Scientist: The target is a HIT domain-containing protein, with this sequence: MSIVCELCDASAGDILVSTDQLRVILVDDVNYPGFCRVIWNAHVKEMTDLSEADRNTFTQAVWKVEAAIRAVMQPHKMNVASLGNMVPHLHWHLIPRYTDDAHFPNPIWAAVRSDAPDQSALDVRRNLLPQLRQTIMSNFAS

The starting minibinder is: MSKEERAEEAILAGAEEFTPEELEFILRVLRTSPEAREIILDAEEKLGNPVGLAKSAYRLARKEHGDGISDEELVEAMKRVFEYNEELMRLL

Modelled complex:
Amino acid sequence: MSIVCELCDASAGDILVSTDQLRVILVDDVNYPGFCRVIWNAHVKEMTDLSEADRNTFTQAVWKVEAAIRAVMQPHKMNVASLGNMVPHLHWHLIPRYTDDAHFPNPIWAAVRSDAPDQSALDVRRNLLPQLRQTIMSNFAS
Amino acid sequence: MSKEERAEEAILAGAEEFTPEELEFILRVLRTSPEAREIILDAEEKLGNPVGLAKSAYRLARKEHGDGISDEELVEAMKRVFEYNEELMRLL
């Protein structure tokens, strides 16, 4: 009997794109508007457990999401990471970073900065989310 | 050791990461609030970062309430920071 895996439920989350093999979700994080995840649908632990073709499918999806975030939100830097210690089901994070974000230059799991985030900047970024959704969906439709 | 002593030890292990103002206030709240002690000990056990939680809570409370934050405002910030980080770590 396998442990119940939250990511095996392909219908959960704020889904922007769903294919037979993977989905892209928008993560609701107060500090990081535009935070997305690419999640493989089947319960696979590591990228090298996938065939070469499936690895390419996954990474092409990651690059499409990154390109959309860069085009719409113009972050200072993208953080792109696999990680996954707590849930061994293949998913990668895409996190737009700004020099005035809550944790810059530290990882998003560090202590929050005393002088950030700028709430006005956060509001601007949140207002870009409808455009981001549309751009991501459009990039996968082609 | 008492929970108060353990929570204070957890914070003091990272004392140099705080300003003197941050440290003094946090330690005073730990002496007067059982709830604050529990949150710090939970952060040590579940998140491995009681110092980071305390710093974030103080800074968040200070940003929201200004210079005169109350003990209760700090404890509320601790709860929110803990919940945020617990959720973040779950799928990170």
């Amino acid at each position: 009997m396998s442990i119940v895996c939250e990511l095996c439920d392909a219908s959960a989350g704020d889904i922007l794109v769903s294919t037979d093999q993977l989905r892209v979700i928008l993560v609701d994080d107060v500090n990081y508007p535009g935070f997305c995840r690419v999640i493989w649908n089947a319960h696979v632990k590591e990228m090298t457990d996938l065939s070469e073709a499936d690895r390419n499918t996954f990474t092409q999806a990651v690059w499409k999401v990154e390109a959309a975030i860069r085009a719409v939100m113009q972050p200072h830097k993208m953080n792109v990471a696999s990680l996954g210690n707590m849930v061994p089901h293949l998913h990668w994070h895409l996190i737009p970073r700004y020099t005035d974000d809550a944790h810059f230059p530290n990882p998003i799991w560090a202590a929050v900065r005393s002088d950030a985030p700028d709430q006005s900047a956060l509001d601007v970024r949140r207002n870009l989310l409808p455009q981001l959704r549309q751009t991501i969906m459009s990039n996968f439709a082609s | 050791m008492s929970k108060e002593e353990r929570a204070e030890e957890a914070i003091l292990a990272g004392a140099e990461e705080f300003t003197p103002e941050e440290l003094e206030f946090i330690l005073r709240v730990l002496r007067t609030s059982p709830e604050a002690r529990e949150i710090i000990l939970d952060a040590e056990e579940k998140l491995g970062n009681p110092v980071g939680l305390a710093k974030s809570a103080y800074r968040l409370a200070r940003k929201e309430h200004g210079d005169g934050i109350s003990d209760e405002e700090l404890v509320e910030a601790m709860k929110r920071v803990f919940e945020y980080n617990e959720e973040l770590m779950r799928l990170l």

Colleague: All structures and binding outcomes here are computed, and none has been tested by experiment.

Scientist: What does R59K do? The binder's R59, in helix 4, lies against target V112 and S114 and hydrogen-bonds to the V112 backbone.

Colleague: Computed binding goes down. Lysine bonds to the backbone of target R113 and S114 instead, and binder K55 loses contact with target A111. The charge is unchanged, so arginine's longer reach and its bond to V112 probably matter. The starting design remains the baseline.

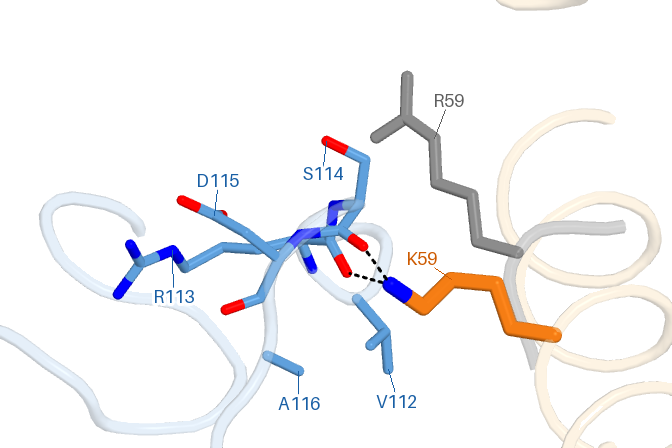
Binder substitution R59K beside target V112 to A116, with the old side chain gray, the new one orange and target residues blue. The close-ups each come from a single predicted structure, whose polar contacts are dashed; the text counts only contacts that most of the models share.

Scientist: And K63Q? That lysine, a turn further along the helix, hydrogen-bonds to the backbone of target P117.

Colleague: The mutant ranks lower. Glutamine only grazes target A116 and Q119. Binder R59 gains contact with P117 but loses its bond to V112, and the binder's contact with A111 disappears. The shorter side chain seems unable to hold this target loop.

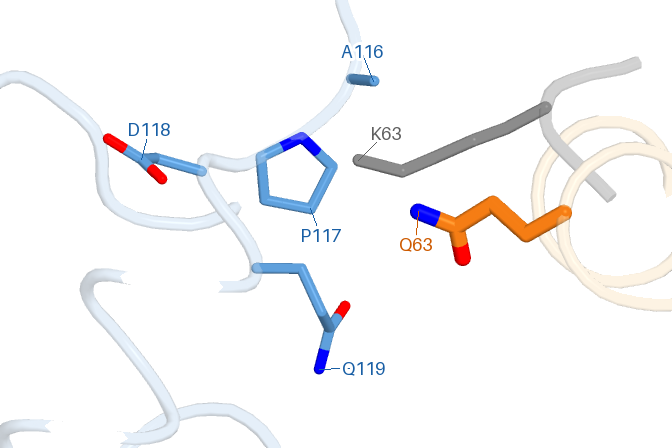
K63Q with target A116, P117, D118 and Q119.

Scientist: In binder helix 5, Y84 rests on target D29 and V30 and hydrogen-bonds to D29 and N31. What about Y84T?

Colleague: It is predicted to be severely damaging, and the binder can no longer be placed reliably on the target. Threonine has a hydroxyl too, but holds it close to the backbone, so it presumably supplies neither tyrosine's reach nor its broad ring surface.

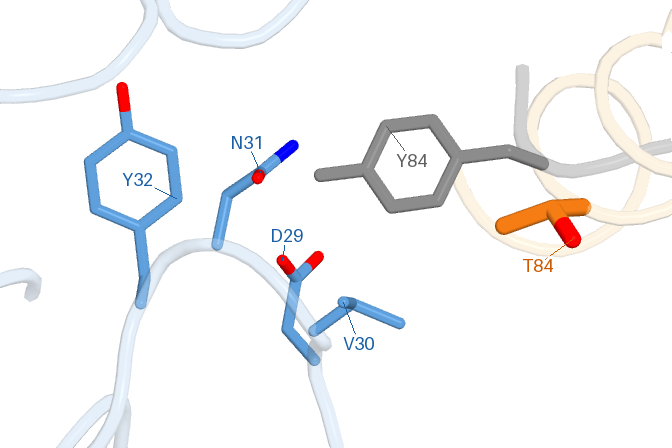
Y84T with target D29, V30, N31 and Y32.

Scientist: How does L88A fare? The binder's L88 sits against target I108 and W109.

Colleague: Computed binding falls sharply, with no trustworthy model of the complex. Alanine's methyl group is probably too small to cover these hydrophobic residues, leaving a gap where leucine shields them from water.

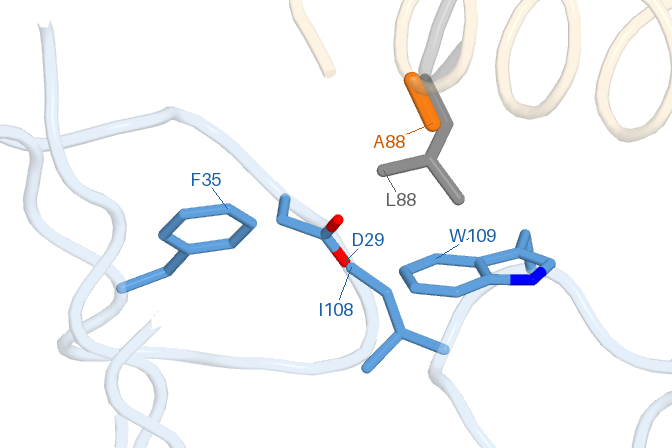
L88A with target D29, F35, I108 and W109.

Scientist: Back in helix 4, binder K55 touches target A111. What happens with K55L?

Colleague: That is predicted to improve binding. Leucine keeps the A111 contact, and binder L60 now meets target V112. An alanine side chain offers nothing to a charge, so a nonpolar neighbor plausibly suits it better, and leucine also favors a helix. K55L becomes the baseline.

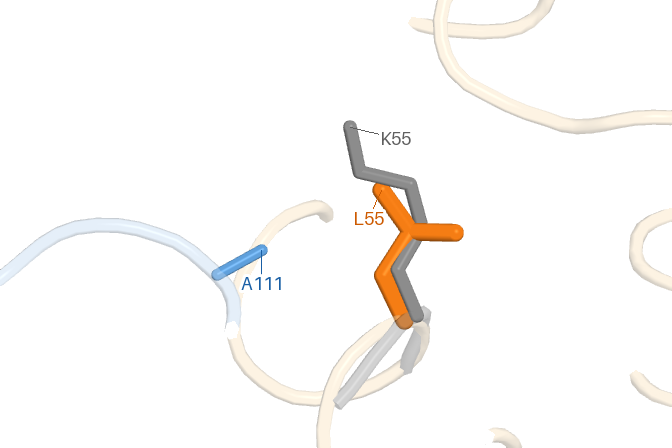
K55L with target A111.

Scientist: The binder ends in L92, whose side chain contacts target L83, H93 and W109 while its backbone hydrogen-bonds to H93 and the G84 backbone. What does L92N do?

Colleague: It ranks far below the baseline, and the binder's position becomes uncertain. Asparagine is near leucine in size, but its polar amide is probably a poor partner for L83 and W109.

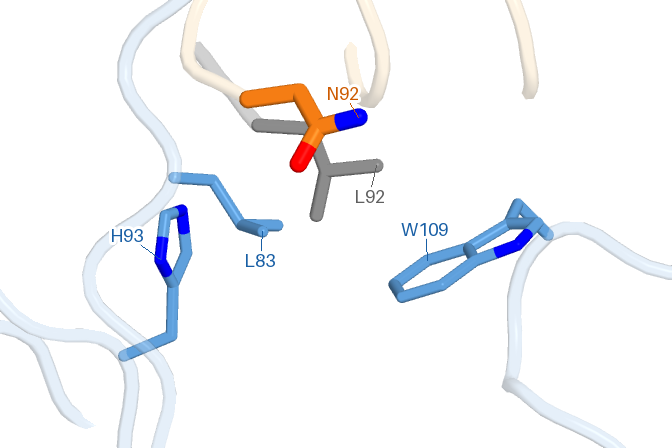
L92N with target L83, H93 and W109.

Scientist: And L92Y, putting an aromatic ring among those same target residues?

Colleague: This too is predicted to impair binding greatly, with no dependable placement. Tyrosine may be too long and rigid to fit while the backbone keeps its hydrogen bonds. Together, these mutants suggest that both size and nonpolar character count here.

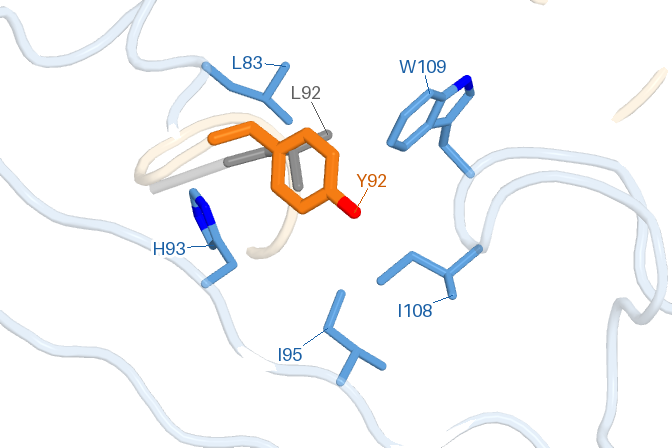
L92Y with target L83, H93, I95, I108 and W109.

Scientist: What about Y84D, replacing the binder tyrosine that bonds to target D29 and N31?

Colleague: Computed binding drops steeply, and no convincing complex emerges. Aspartate lacks the ring and would bring a negative charge near D29. Repulsion may contribute, but neutral threonine also does badly, so losing tyrosine may be explanation enough.

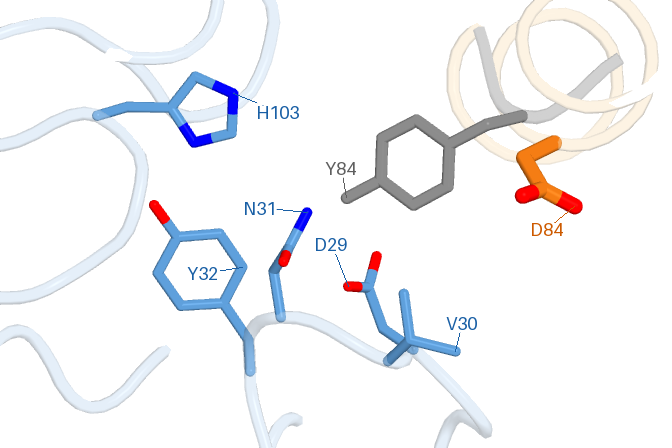
Y84D with target D29 to Y32 and H103.

Scientist: Binder S56, in helix 4, touches target V112 and hydrogen-bonds to its backbone. How does S56G compare?

Colleague: It ranks much lower. Glycine merely brushes A111 and V112. Binder L60 also loses V112, and binder L91 loses a contact it has with target R37 in the baseline. Removing the hydroxyl removes a likely anchor, and glycine may loosen the helix as well; this mutant cannot separate those effects.

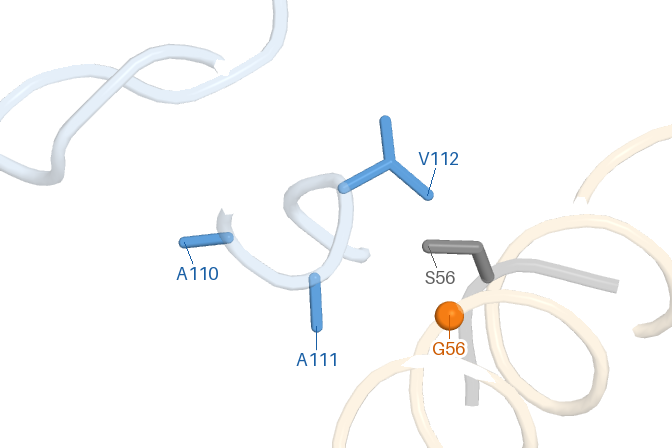
S56G with target A110, A111 and V112.

Scientist: Y84N puts a neutral amide in place of the binder's ring beside target D29, V30 and N31. What is the result?

Colleague: A large loss of predicted binding, again without a reliable arrangement of the chains. Asparagine can donate and accept hydrogen bonds, so that ability alone seems insufficient. The polar group probably needs to be held far out from the helix.

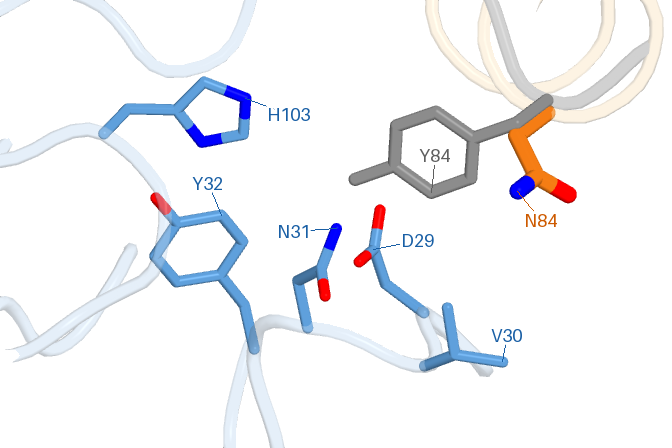
Y84N with target D29 to Y32 and H103.

Scientist: In the current baseline, binder K63 hydrogen-bonds to the backbone of target A116 and P117. What does K63R do?

Colleague: Computed binding goes up. Arginine bonds to the backbone of target R113 and D115 instead and lies against A116. Its long side chain ends in a flat guanidinium group that can bridge backbone carbonyls, which likely suits this loop. The baseline now carries K55L/K63R.

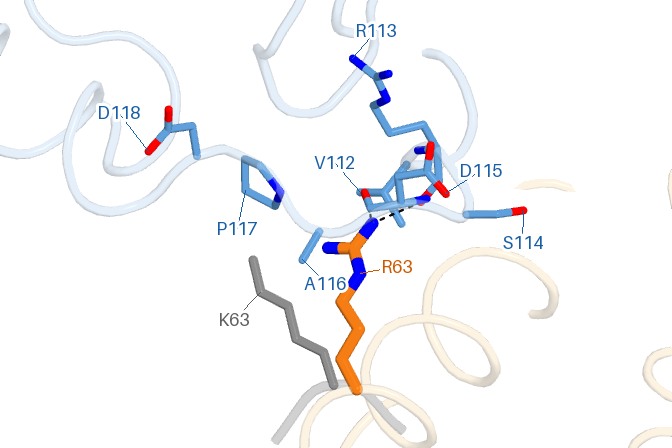
K63R with target V112 through D118.

Scientist: How about L88E, where the binder's leucine covers target I108 and W109?

Colleague: It is predicted to be highly damaging. Glutamate forms a salt bridge with target R37, and its backbone bonds to R37 too, but it gives up the hydrophobic contacts and sits near the like-charged target D29. Binder Y84 loses its bond to N31, binder L91 loses target E6, and binder L92 trades contact with target L83 for H93. The salt bridge apparently cannot repay all that.

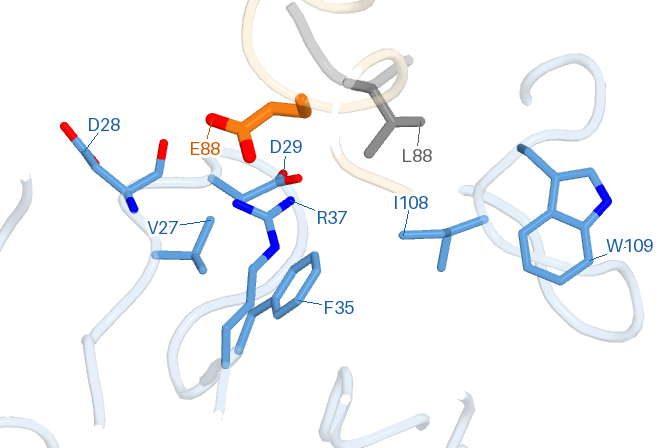
L88E with target D29, F35, R37, I108 and W109.

Scientist: And L88I, an isomer of leucine, facing the same I108 and W109?

Colleague: The mutant ranks far lower. Isoleucine still touches I108 but misses W109. It branches closer to the backbone, which probably puts its bulk in the wrong place and also suits a helix less well. Hydrophobicity alone does not appear to be enough.

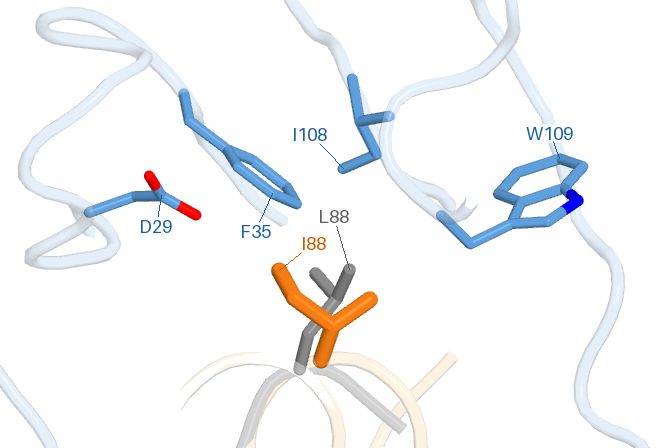
L88I with target D29, F35, I108 and W109.

Scientist: N49, in a binder loop, makes only glancing contact with target W109. What comes of N49K?

Colleague: Computed binding is essentially unchanged. Lysine gains a hydrogen bond to the W109 backbone, but a bond at the interface's edge may be worth little once it competes with water and restrains a flexible side chain. The baseline keeps N49.

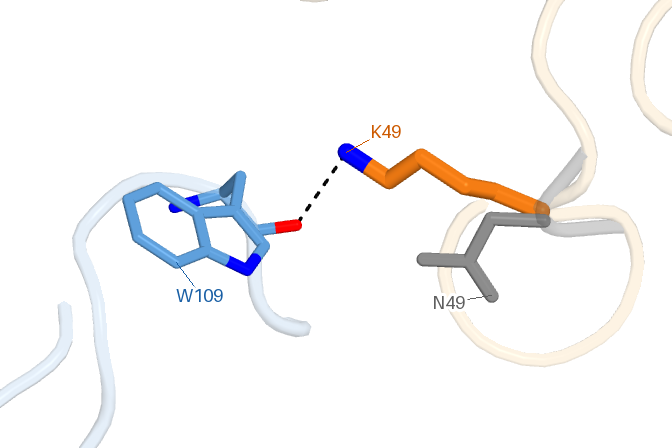
N49K with target W109.

Scientist: What does Y84W do, with a larger ring replacing the binder tyrosine on target D29, V30 and N31?

Colleague: It is predicted to impair binding severely. Tryptophan rests against target D29 and H103, and binder L92 gains contact with H93, but the V30 contact and the bonds to D29 and N31 are gone. The site seems to need tyrosine's particular combination of ring and hydroxyl.

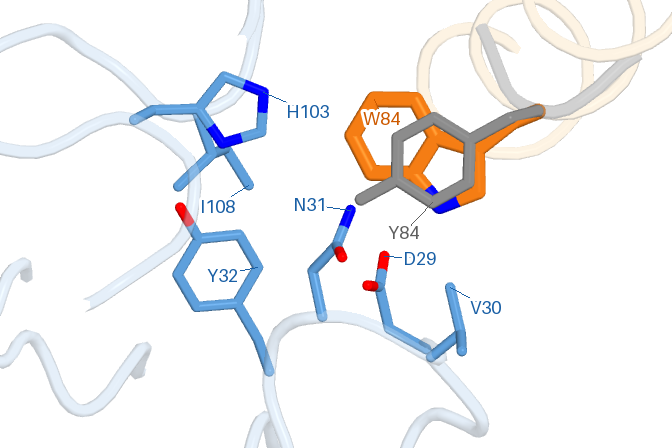
Y84W with target D29 to Y32, H103 and I108.

Scientist: Binder R59 now touches target V112 and S114, hydrogen-bonding to S114 and the V112 backbone. What about R59M?

Colleague: Computed binding goes down a long way. Methionine keeps only a contact with S114, and binder L91 loses target R37. It is long but has no side-chain hydrogen-bond donor. Like lysine, it misses the bond to V112, which supports the idea that this bond helps seat the helix.

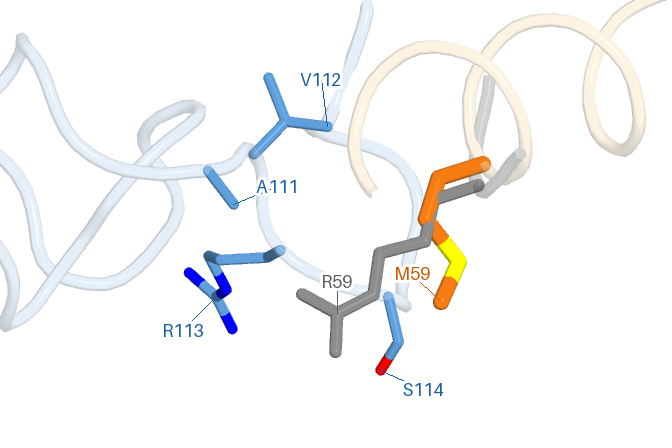
R59M with target A111, V112, R113 and S114.

Scientist: Its neighbor in the binder, L60, lies against target V112. How does L60Q do?

Colleague: It ranks lower than the baseline. Glutamine hardly reaches V112, and binder R63 loses its bond to the D115 backbone. A polar amide is probably a poorer match for valine, and the looser fit may unsettle the next helical turn.

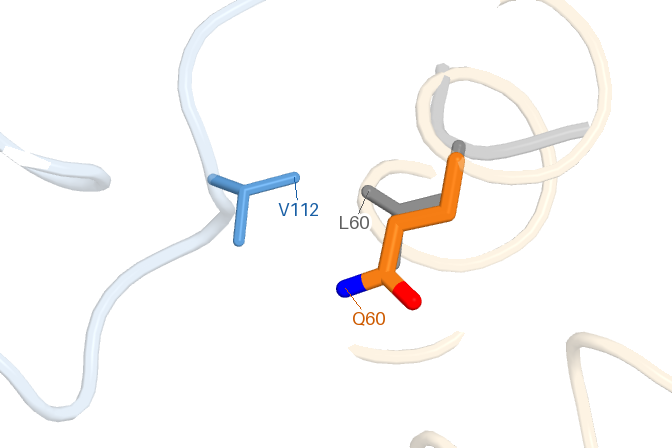
L60Q with target V112.

Scientist: What happens with R63F? The binder's arginine bonds to the backbone of target R113 and D115 and touches A116.

Colleague: It is predicted to be tolerated, ranking about level with the baseline. Phenylalanine loses the hydrogen bonds but spreads over target S114, D115, A116 and P117. Broad surface contact can apparently stand in for them, so a positive charge seems optional here. The baseline retains R63.

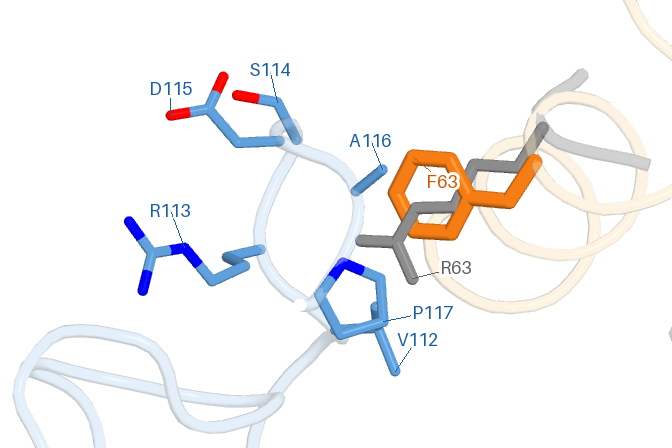
R63F with target V112 through P117.

Scientist: And L60W, exchanging the binder leucine beside target V112 for tryptophan?

Colleague: The mutant ranks far lower. Despite its size, tryptophan only skims V112. The bulky ring may not fit where leucine does, though the contacts alone don't explain so large a drop. L60 stays.

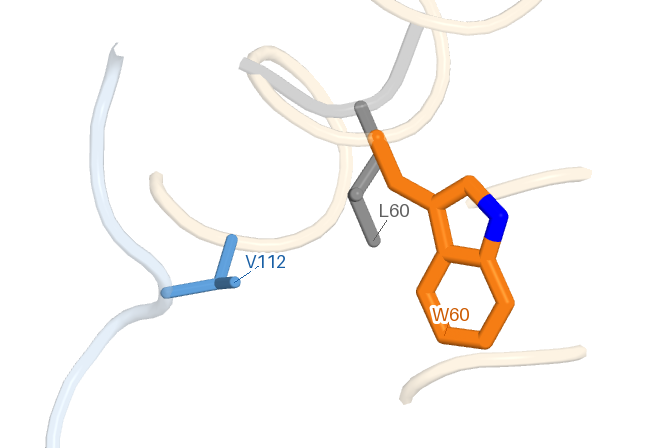
L60W with target V112.

Scientist: Which design comes out best overall?

Colleague: K55L/K63R, which ranks far above the start and has a confidently predicted interface. Its sequence is: MSKEERAEEAILAGAEEFTPEELEFILRVLRTSPEAREIILDAEEKLGNPVGLALSAYRLARREHGDGISDEELVEAMKRVFEYNEELMRLL

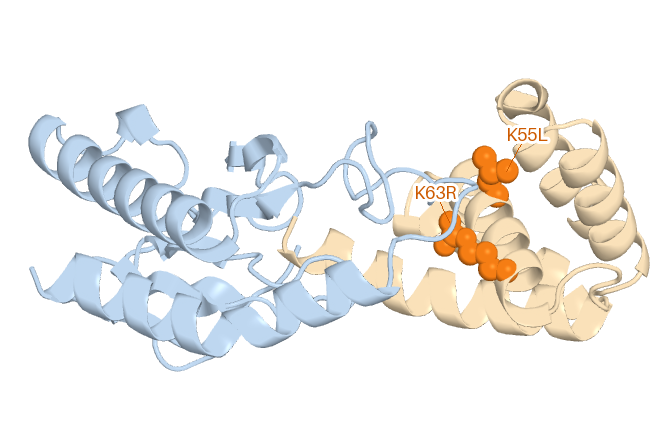
The whole final complex, with the target pale blue, the binder pale orange and the substituted side chains L55 and R63 as orange spheres.

Scientist: So what does this target want from a binder?

Colleague: The predictions favor a precise fit from binder helix 5 and the chain's end: tyrosine at 84 to cover and hydrogen-bond with the target's D29 to N31 loop, leucine at 88 for target I108 and W109, and leucine at 92 for target L83 and W109. Every replacement tried at those positions ranks far lower. Binder R90 forms a salt bridge with target E6, and binder L91 contacts target E6, L7, R37 and V87, though neither position is varied.

Along helix 4, the predictions favor leucines at 55 and 60 against target A111 and V112, with serine at 56 and arginine at 59 bonding to the V112 backbone. Position 63 has more latitude, suiting a large side chain, arginine or phenylalanine, that engages the loop around target A116.

They argue against shrinking the anchoring side chains, putting polar groups at 60, 88 or 92, and replacing leucine with a bulky ring at 60 or 92. Even swaps as conservative as R59K and L88I lower computed binding, and a new hydrogen bond or salt bridge is no guarantee of a predicted gain.